# Recognition of a GIY-YIG Domain-Containing Protein by an Antibody Fv

The surface that this antibody Fv covers on its target, a GIY-YIG domain-containing protein from Paenibacillus, spans several strands, a polar loop and the flanking helices. It combines exposed hydrophobic side chains with charged groups and accessible backbone.

Target sequence: MEKSKRKELAYNYAHSHRPMGVYRIVNTRNDKAFVGSSLNLDGVWNKHKFMLDIGNHDNKALQADWKEYGEKAFVFEILEQIKPEEDFVAEVSELAKYRKLLPDMENKWLEQLSPYGDRGYLKKK

Starting binder: VH: EVTLKESGPALVKPTQTLTLTCTFSGFSLATGVMDVGWIRQPPGKALEWLANIDNLDQKYYNPSLKNRLTISKDTSKNQVVLTMTNMDPVDTATYYCARVHVGRFAVWGQGTMVTVSS VL: DIQMTQSPSSLSASVGDRVTITCLASEDISYALAWYQQKPGKAPKLLIYAADNLQSGVPSRFSGSGSGTDYTLTISSLQPEDFATYYCQQYDSSSTTFGGGTKVEIK

Predicted structure:
């Protein structure tokens, strides 16, 4: 099992880059998953945790399970990342091209993982 | 339905390197969430974890064996490969590959018996 | 490494008996525990994950419980097909470990 500490360490090693991609949050107590994408994988897990801790997360099912099982039940995993070039900077023009890639990447993982109903926290579009 | 099949030599001489291949059917390693593990079981003995490889090619090894093990993916062949160096008769076992889901082994191959003998 | 102590190492039981198997972890594993059934000559089969979640297709006579370091597999009414060896596994750390196994035999 990958631990959030190990993922945090790998994330910190790459802090001179801005990792982007698709991730999941898995409730290890019931296997339910939340899948999303982000232009800033460095910050997205902490943003989720903050909103869940204050009770203001947009996903009501995830919020309810966070309250019931607690933070330690959940694992954050990067499913796929766009590895930026060595000299990448987060400029508007560079972000725009990656922003266009993320929906297709996310949809691929949504189809494979089907994180709906008993399998997860998302609603099918 | 995802299935896994182990392949490799049935007989290996002491000091040789064992190479085992796990071949997957029913999904693609290039696009799928598939963490893969290897486990062995000497005849009549308990299960022993060997190695895992995750979706991002991060590798995890049993600490007591890590200097002898290498795990890798070949996504073009839809395979995971385990290499174990310096084989010894005590390494005689059935070797399994398995699909890992959040740390547990959800789907197992049927196993392949490897005998290490001169 | 997190060490898993499984007990008993073997037991004899009759069809219809309630069977309880225990795993003790050397440190808190926060419900990250799986149970496997293995019949002779076959690969192990996942029964229970996250300490108490029944894997799809597993009969409801199997149940898991526990927390912290102490975990239990229970078979409420033993059936002829349940005579097998059972293993626990902790997967709280990236260095996952199995218990030593419990052989359940016909009395």
């Amino acid at each position: 099992m990958e631990k959030s500490k190990r993922k945090e360490l790998a994330y910190n090693y790459a802090h001179s880059h801005r990792p982007m991609g698709v991730y999941r949050i898995v409730n290890t107590r019931n296997d339910k998953a939340f899948v999303g994408s982000s232009l800033n994988l460095d910050g997205v897990w902490n943003k989720h945790k903050f909103m869940l801790d204050i009770g203001n997360h947009d996903n009501k099912a995830l919020q309810a399970d966070w309250k019931e099982y607690g933070e330690k039940a959940f694992v954050f995993e990067i499913l796929e990342q766009i590895k930026p070039e060595e000299d990448f900077v987060a400029e508007v023009s560079e972000l725009a091209k990656y922003r266009k890639l993320l929906p297709d990447m996310e949809n691929k993982w949504l189809e494979q993982l089907s994180p709906y109903g008993d399998r997860g926290y998302l609603k099918k579009k | 339905e995802v299935t896994l099949k182990e392949s490799g030599p049935a007989l290996v001489k002491p000091t040789q390197t064992l190479t085992l291949t796990c071949t997957f059917s029913g999904f693609s390693l290039a696009t799928g969430v598939m963490d893969v593990g290897w486990i062995r079981q000497p005849p009549g003995k308990a299960l022993e974890w060997l190695a895992n490889i995750d979706n991002l090619d991060q590798k995890y090894y049993n600490p007591s064996l890590k200097n002898r093990l290498t795990i890798s993916k070949d996504t073009s062949k839809n395979q995971v490969v385990l290499t174990m160096t310096n084989m010894d008769p005590v390494d005689t076992a059935t070797y399994y590959c398995a699909r890992v889901h959040v740390g547990r082994f959800a789907v197992w191959g049927q196993g392949t018996m490897v005998t290490v003998s001169s | 490494d997190i060490q898993m102590t499984q007990s008993p190492s073997s037991l004899s039981a009759s069809v219809g008996d309630r069977v309880t198997i225990t795993c003790l972890a050397s440190e808190d594993i926060s419900y990250a525990l799986a149970w496997y059934q293995q019949k002779p000559g076959k690969a192990p089969k996942l029964l229970i994950y996250a300490a108490d979640n029944l894997q799809s297709g597993v009969p409801s006579r199997f149940s898991g419980s526990g927390s912290g370091t102490d975990y239990t597999l229970t078979i409420s009414s033993l059936q002829p097909e349940d005579f097998a060896t059972y293993y626990c596994q902790q997967y709280d750390s990236s260095s996952t470990t199995f218990g030593g196994g419990t052989k359940v035999e016909i009395k």

Numbering runs sequentially along each chain and follows no antibody scheme. Binder residues are marked heavy or light, and all others belong to the target. The structures, and every verdict on whether a mutation strengthens, weakens or preserves binding, come from computation rather than measurement.

At the outset, heavy Val33 rests on the helical Trp109. Along one strand, heavy Asn55 hydrogen-bonds to the backbone of Leu79 and heavy Leu56 lies against Ile78. Around the polar loop, heavy Val102 meets Thr28, while Asp31 forms a salt bridge with heavy Arg104 and touches light Tyr49. Light Tyr31 and light Ala50 pack against Arg29, whose backbone is hydrogen-bonded to light Asn53.

Each step mutates the template, meaning the best design so far, and is compared with it.

## The strands and heavy CDR2 and CDR3

The first step puts phenylalanine in place of both heavy Asn55 and heavy Val102, and proline in place of light Ser94. Predicted affinity decreases relative to the template, which is retained. Phenylalanine lacks the amide with which heavy Asn55 can bond to the Leu79 backbone, and it is bulkier than the valine beside Thr28. Light Ser94 has no lasting contact. The variant cannot be placed reliably on the target, and no single mutation can be blamed.

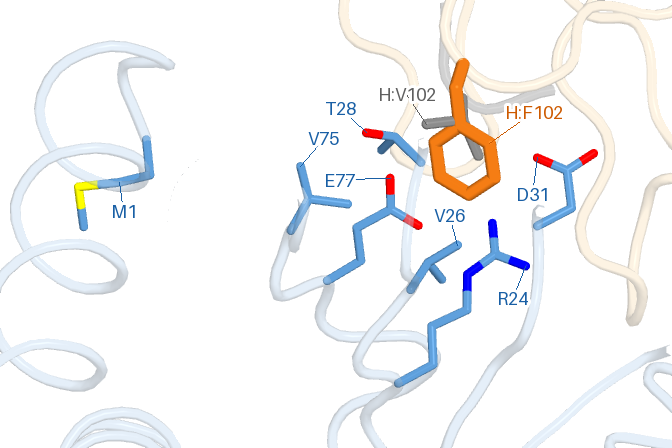
Phenylalanine in place of heavy Val102 near Val26, Thr28 and Val75, with the old side chain gray, the new one orange and target residues blue. The close-ups each come from a single predicted structure, whose polar contacts are dashed; a bond that most other predictions lack is treated as absent in the text.

With aspartate in place of heavy Tyr60, the binder may well bind less avidly, according to the prediction. The tyrosine makes no persistent contact and the variant has no dependable pose, so contacts do not explain the result. The template stands.

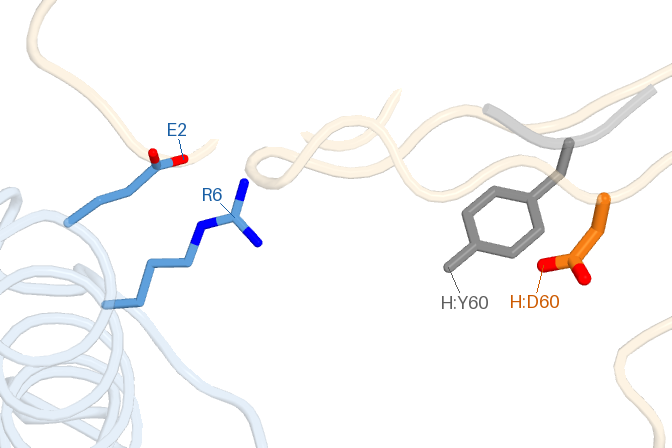
Aspartate in place of heavy Tyr60, shown with the target's Glu2 and Arg6.

Our model suggests that asparagine in place of heavy His101, with alanine in place of heavy Val102, hinders recognition. The histidine only grazes Arg24 and Asp31, whereas the valine packs against Thr28. Alanine may be too short to do the same, although the new geometry is uncertain. Neither mutation is kept.

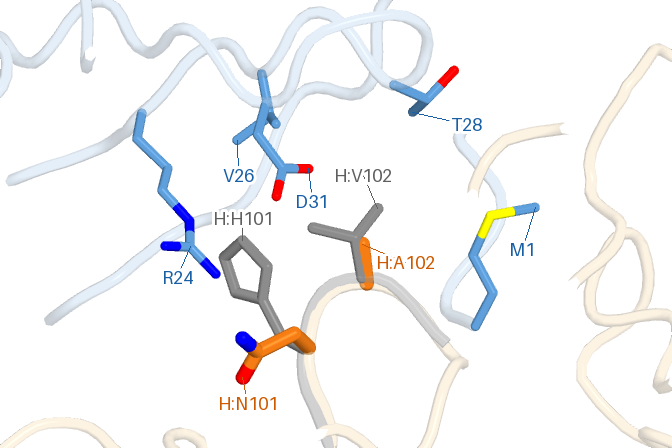
Asparagine in place of heavy His101 and alanine in place of heavy Val102, overlaid on the template's pose near Arg24, Thr28 and Asp31.

With valine in place of heavy Phe27 and lysine in place of heavy Gly103, binding is predicted to be enhanced. Neither position holds a steady contact before or after, so the contacts leave this gain unexplained. Both mutations enter the template.

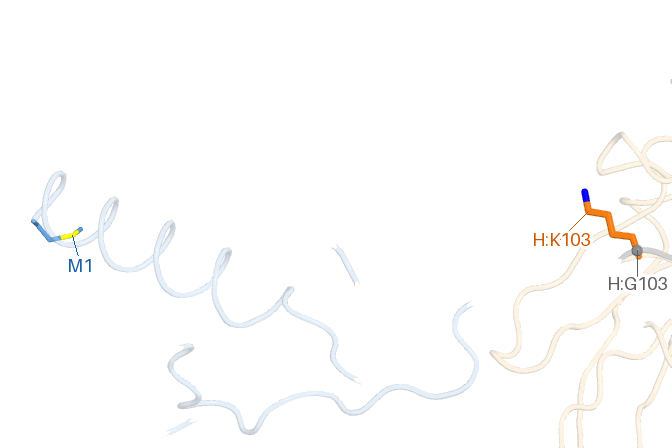
Lysine in place of heavy Gly103, shown with the target's Met1.

With isoleucine in place of heavy Val102, computed affinity increases over the template. Packing moves from Thr28 in the loop to Val26 on a strand. The additional carbon plausibly lets a compact, branched side chain reach a more hydrophobic partner. Isoleucine is carried forward.

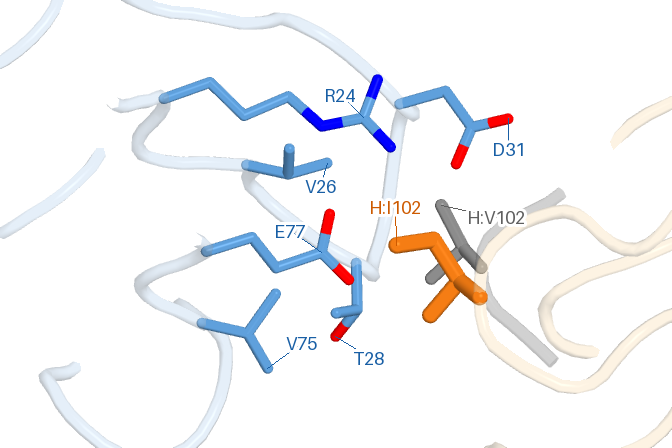
Isoleucine in place of heavy Val102, among Val26, Thr28 and Val75.

## The Trp109 helix and the Arg29 loop

With proline in place of heavy Val33 and asparagine in place of light Tyr31, the binder is expected to bind far less avidly. In the template, heavy Val33 lies on Trp109 and Leu113, and its backbone bonds to Gln112. In the variant the binder shifts, and proline meets Leu79 instead. The asparagine still touches Arg29, which gains packing from light Ala32 and a salt bridge from light Asp92. However, hydrogen bonds are lost from heavy Thr31 to Gln112, heavy Asn55 to Leu79 and heavy His101 to Asp31. These losses appear to outweigh the gains, and the pair is set aside.

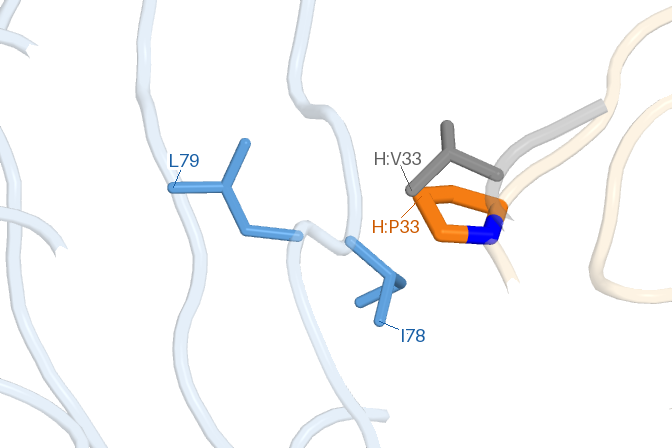
Proline in place of heavy Val33 near Ile78 and Leu79, with the template overlaid on the new pose.

Our model suggests that glutamate in place of light Tyr31 greatly hinders recognition. Glutamate might seem a natural partner for Arg29, yet no reliable pose emerges. A tyrosine ring offers arginine a broad surface to lie against, which an opposite charge apparently cannot replace. Tyrosine stays.

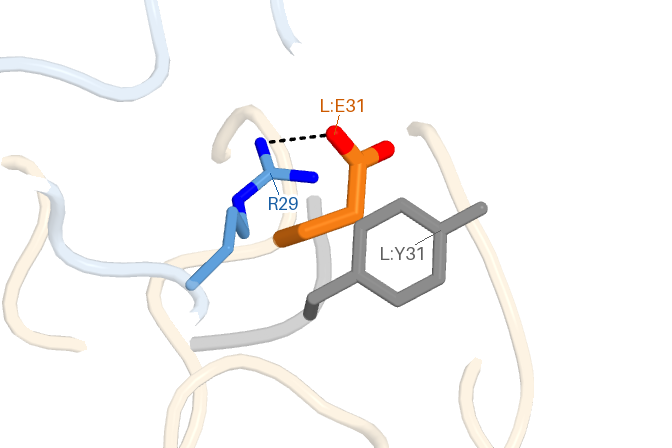
Glutamate in place of light Tyr31, beside Arg29.

With leucine in place of heavy Val33, threonine in place of heavy Ile102 and asparagine in place of light Ala50, predicted binding is sharply reduced. The original side chains make nonpolar contacts with the Trp109 helix, Val26 and Arg29, respectively. Reshaping the first and making the others polar may disturb all these sites, but the variant's placement is unresolved. The template is unchanged.

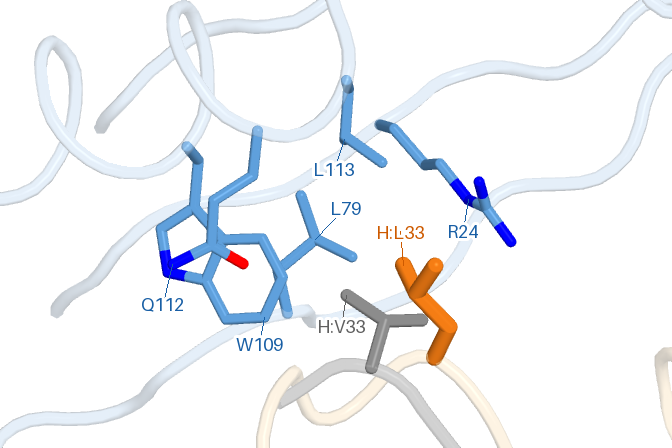
Leucine in place of heavy Val33, near Trp109, Gln112 and Leu113.

The next step puts tyrosine in place of both heavy Ala30 and light Ser30, and proline in place of heavy Val33. Modelled affinity increases. Where light Ser30 only brushes Lys72, tyrosine packs against Lys72 and Ala73 and hydrogen-bonds to the Tyr69 backbone, a role suited to a long ring tipped with a hydroxyl. Heavy Tyr30 just reaches Gln112, whereas alanine has no steady partner. Proline gives up the valine's contacts with Leu113 and Gln112 but sits against Arg24, Leu79 and Trp109.

All three join the template and share the credit. The same proline belongs to a much poorer variant when paired with light Asn31, so that earlier result is no verdict on proline alone.

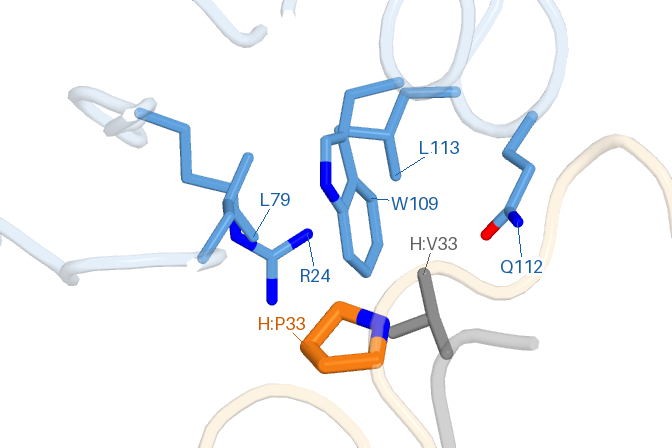
Proline in place of heavy Val33, among Arg24, Leu79 and Trp109.

## The strand bearing Ile78 and Leu79

With serine in place of heavy Leu56, alanine in place of heavy His101 and glycine in place of heavy Ile102, the modelled binder may well bind far less avidly. In the template, these residues cover Ile78, hydrogen-bond to Asp31 and cover Val26, respectively. Trimming them together probably removes too much of the contact surface, and no trustworthy pose remains. None is adopted.

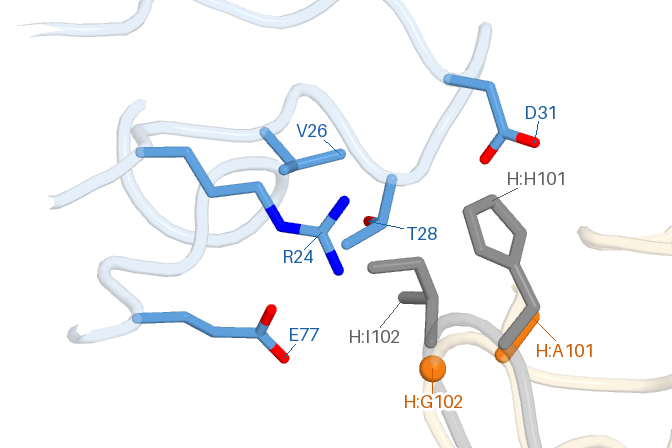
Alanine in place of heavy His101 and glycine in place of heavy Ile102, overlaid on the template's pose near Val26 and Asp31.

Our model suggests that histidine in place of heavy Asn55, with glycine in place of heavy Lys103, enhances recognition. Asparagine bonds to the Leu79 backbone, whereas histidine bonds to the Ile78 backbone and also packs against Glu77 and Leu79. A polar ring can serve both purposes, which may explain the gain. Heavy position 103 has no stable contact either way, though its return to glycine could contribute indirectly. Both mutations are kept.

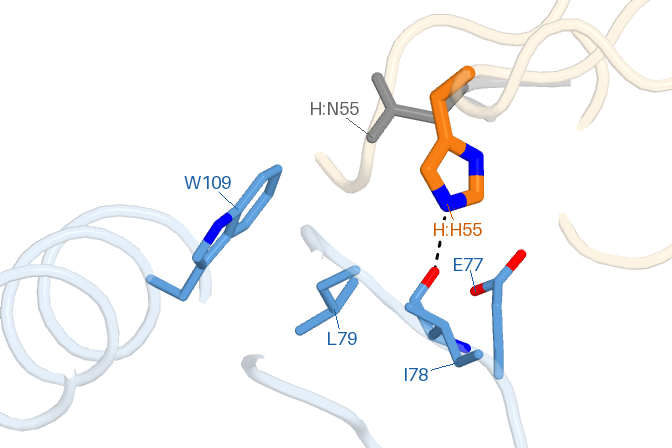
Histidine in place of heavy Asn55, beside Glu77, Ile78 and Leu79.

## Heavy CDR1 and the neighbouring hydrophobic surface

With leucine in place of heavy Thr31, phenylalanine in place of heavy Gly32 and valine in place of heavy Leu56, binding is predicted to be reduced. Both the threonine and the glycine make backbone hydrogen bonds to Gln112. The new leucine bonds to Lys108 instead, while phenylalanine lies across Lys108, Trp109 and Gln112. Valine keeps Ile78 and adds Gln81. Elsewhere, heavy Pro33 trades Leu79 for Glu80, and heavy Tyr30 leaves Ser114 and Arg119, its partners in the current template. The added packing seems not to repay this rearrangement, and the template stands.

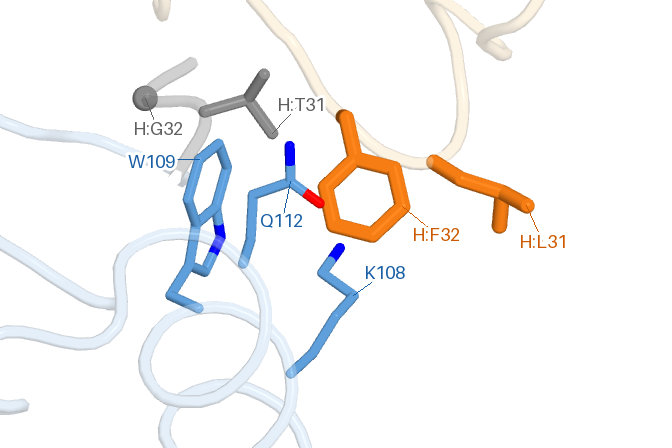
Leucine in place of heavy Thr31 and phenylalanine in place of heavy Gly32 near Lys108, Trp109 and Gln112, with the template overlaid on the new pose.

With glutamate in place of heavy Pro33 and tryptophan in place of heavy Ile102, computed affinity decreases steeply. The proline rests on Leu79 and Trp109, and the isoleucine now on both Val26 and Val75. A charge at the first hydrophobic site and a large ring at the second could each be disruptive, but the variant yields no credible pose to inspect. Both are discarded.

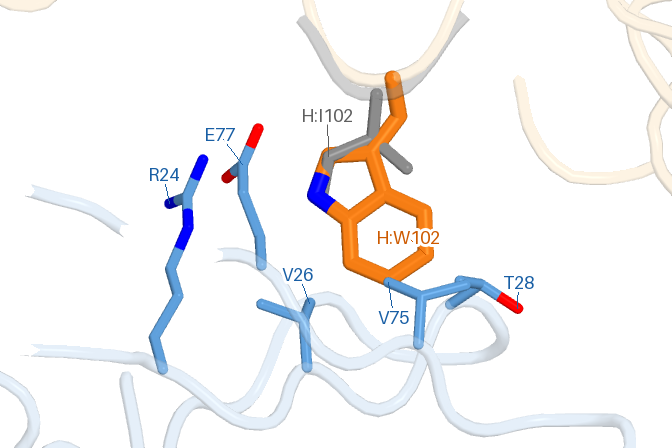
Tryptophan in place of heavy Ile102, overlaid on the template's pose near Val26 and Val75.

With arginine in place of heavy Tyr30 and glycine in place of heavy Leu56, the binder is expected to bind much less avidly. Arginine would bring positive charge to where tyrosine lies against Ser114 and Arg119, and glycine has no side chain to cover Ile78. Either could account for the loss, though the bound arrangement is uncertain. The template is retained.

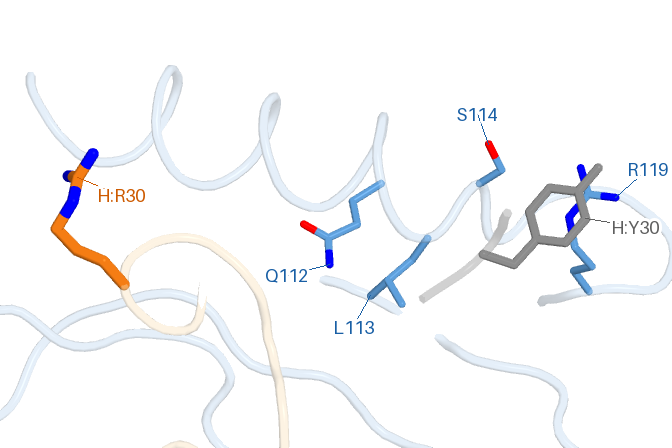
Arginine in place of heavy Tyr30, overlaid on the template's pose near Ser114 and Arg119.

With threonine in place of heavy Gly32 as the sole mutation, modelled binding is reduced. Threonine only skims Gln112, the backbone bonds from heavy positions 31 and 32 to that residue disappear, and heavy Tyr30 parts from Ser114 and Arg119. The variant with phenylalanine here shows the same losses, suggesting that glycine permits a loop shape that larger residues disturb. Glycine stays.

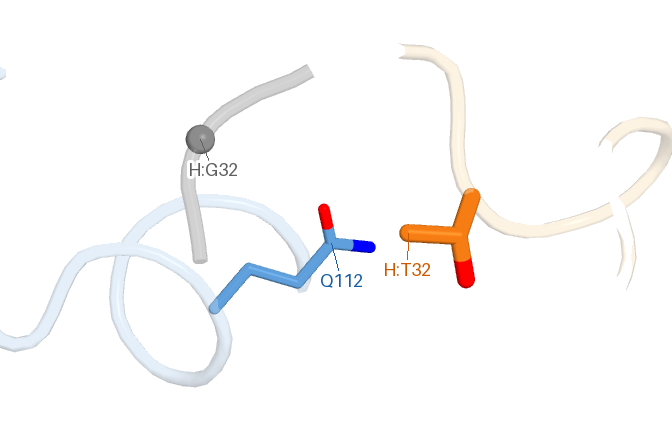
Threonine in place of heavy Gly32 beside Gln112, with the template overlaid on the new pose.

## Light CDR1 at Arg29

Our model suggests that leucine in place of light Tyr31 hinders recognition. Leucine still packs against Arg29, but the adjacent light Tyr30 loses its bond to the Tyr69 backbone and its contact with Ala73. Light Tyr31 may therefore help position its neighbour as well as cover the arginine, and it remains in the template.

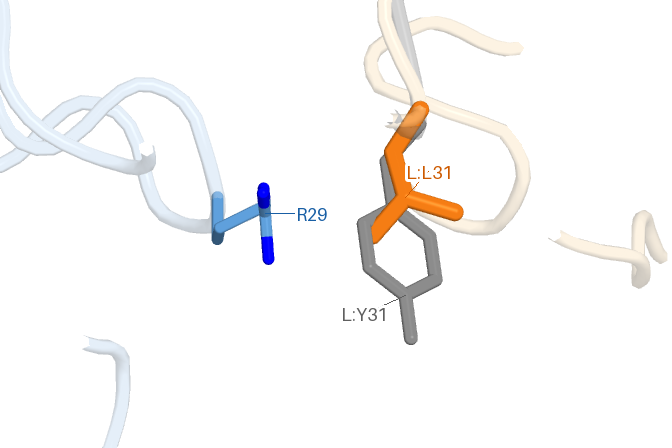
Leucine in place of light Tyr31, beside Arg29.

## The interface as a whole

The best design of the series is the template formed when histidine enters at heavy position 55 and glycine returns at heavy position 103.

Its sequence: VH: EVTLKESGPALVKPTQTLTLTCTFSGVSLYTGPMDVGWIRQPPGKALEWLANIDHLDQKYYNPSLKNRLTISKDTSKNQVVLTMTNMDPVDTATYYCARVHIGRFAVWGQGTMVTVSS VL: DIQMTQSPSSLSASVGDRVTITCLASEDIYYALAWYQQKPGKAPKLLIYAADNLQSGVPSRFSGSGSGTDYTLTISSLQPEDFATYYCQQYDSSSTTFGGGTKVEIK

It differs from the start by heavy Val27, heavy Tyr30, heavy Pro33, heavy His55, heavy Ile102 and light Tyr30. Its predicted binding is far better than that of the starting design, and its interface is modelled with confidence.

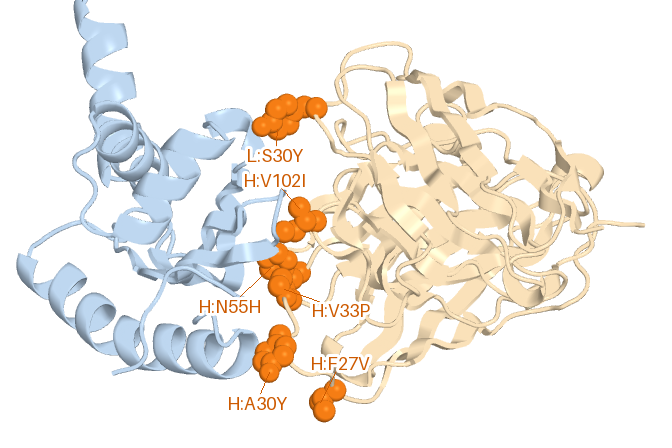
The final complex, with the target pale blue, the binder pale orange and side chains that differ from the start as orange spheres.

On the strands, the predictions favor moderately sized hydrophobic side chains: isoleucine at heavy 102 against Val26 and Val75, and leucine at heavy 56 against Ile78. Beside them, heavy 55 appears well served by a polar ring that both packs and bonds to backbone. Along the Trp109 helix, they favor proline at heavy 33, glycine at heavy 32 and tyrosine at heavy 30, with the backbone bonds from heavy 31 and 32 to Gln112 intact.

On the light chain, they favor tyrosines at positions 30 and 31, facing the Lys72 helix and Arg29. Heavy Arg104 and light Tyr49 hold Asp31, and light Asn53 bonds to the Arg29 backbone, although none of these is varied. Also untested is heavy Asp35, which lies close to the like-charged Glu77.

The predictions argue most directly against threonine at heavy 32, glutamate or leucine at light 31, and aspartate at heavy 60. Less certainly, because the mutations come in groups, they disfavor very small, polar or aromatic residues at heavy 102, shorter side chains at heavy 56, a positive charge at heavy 30 and a negative one at heavy 33.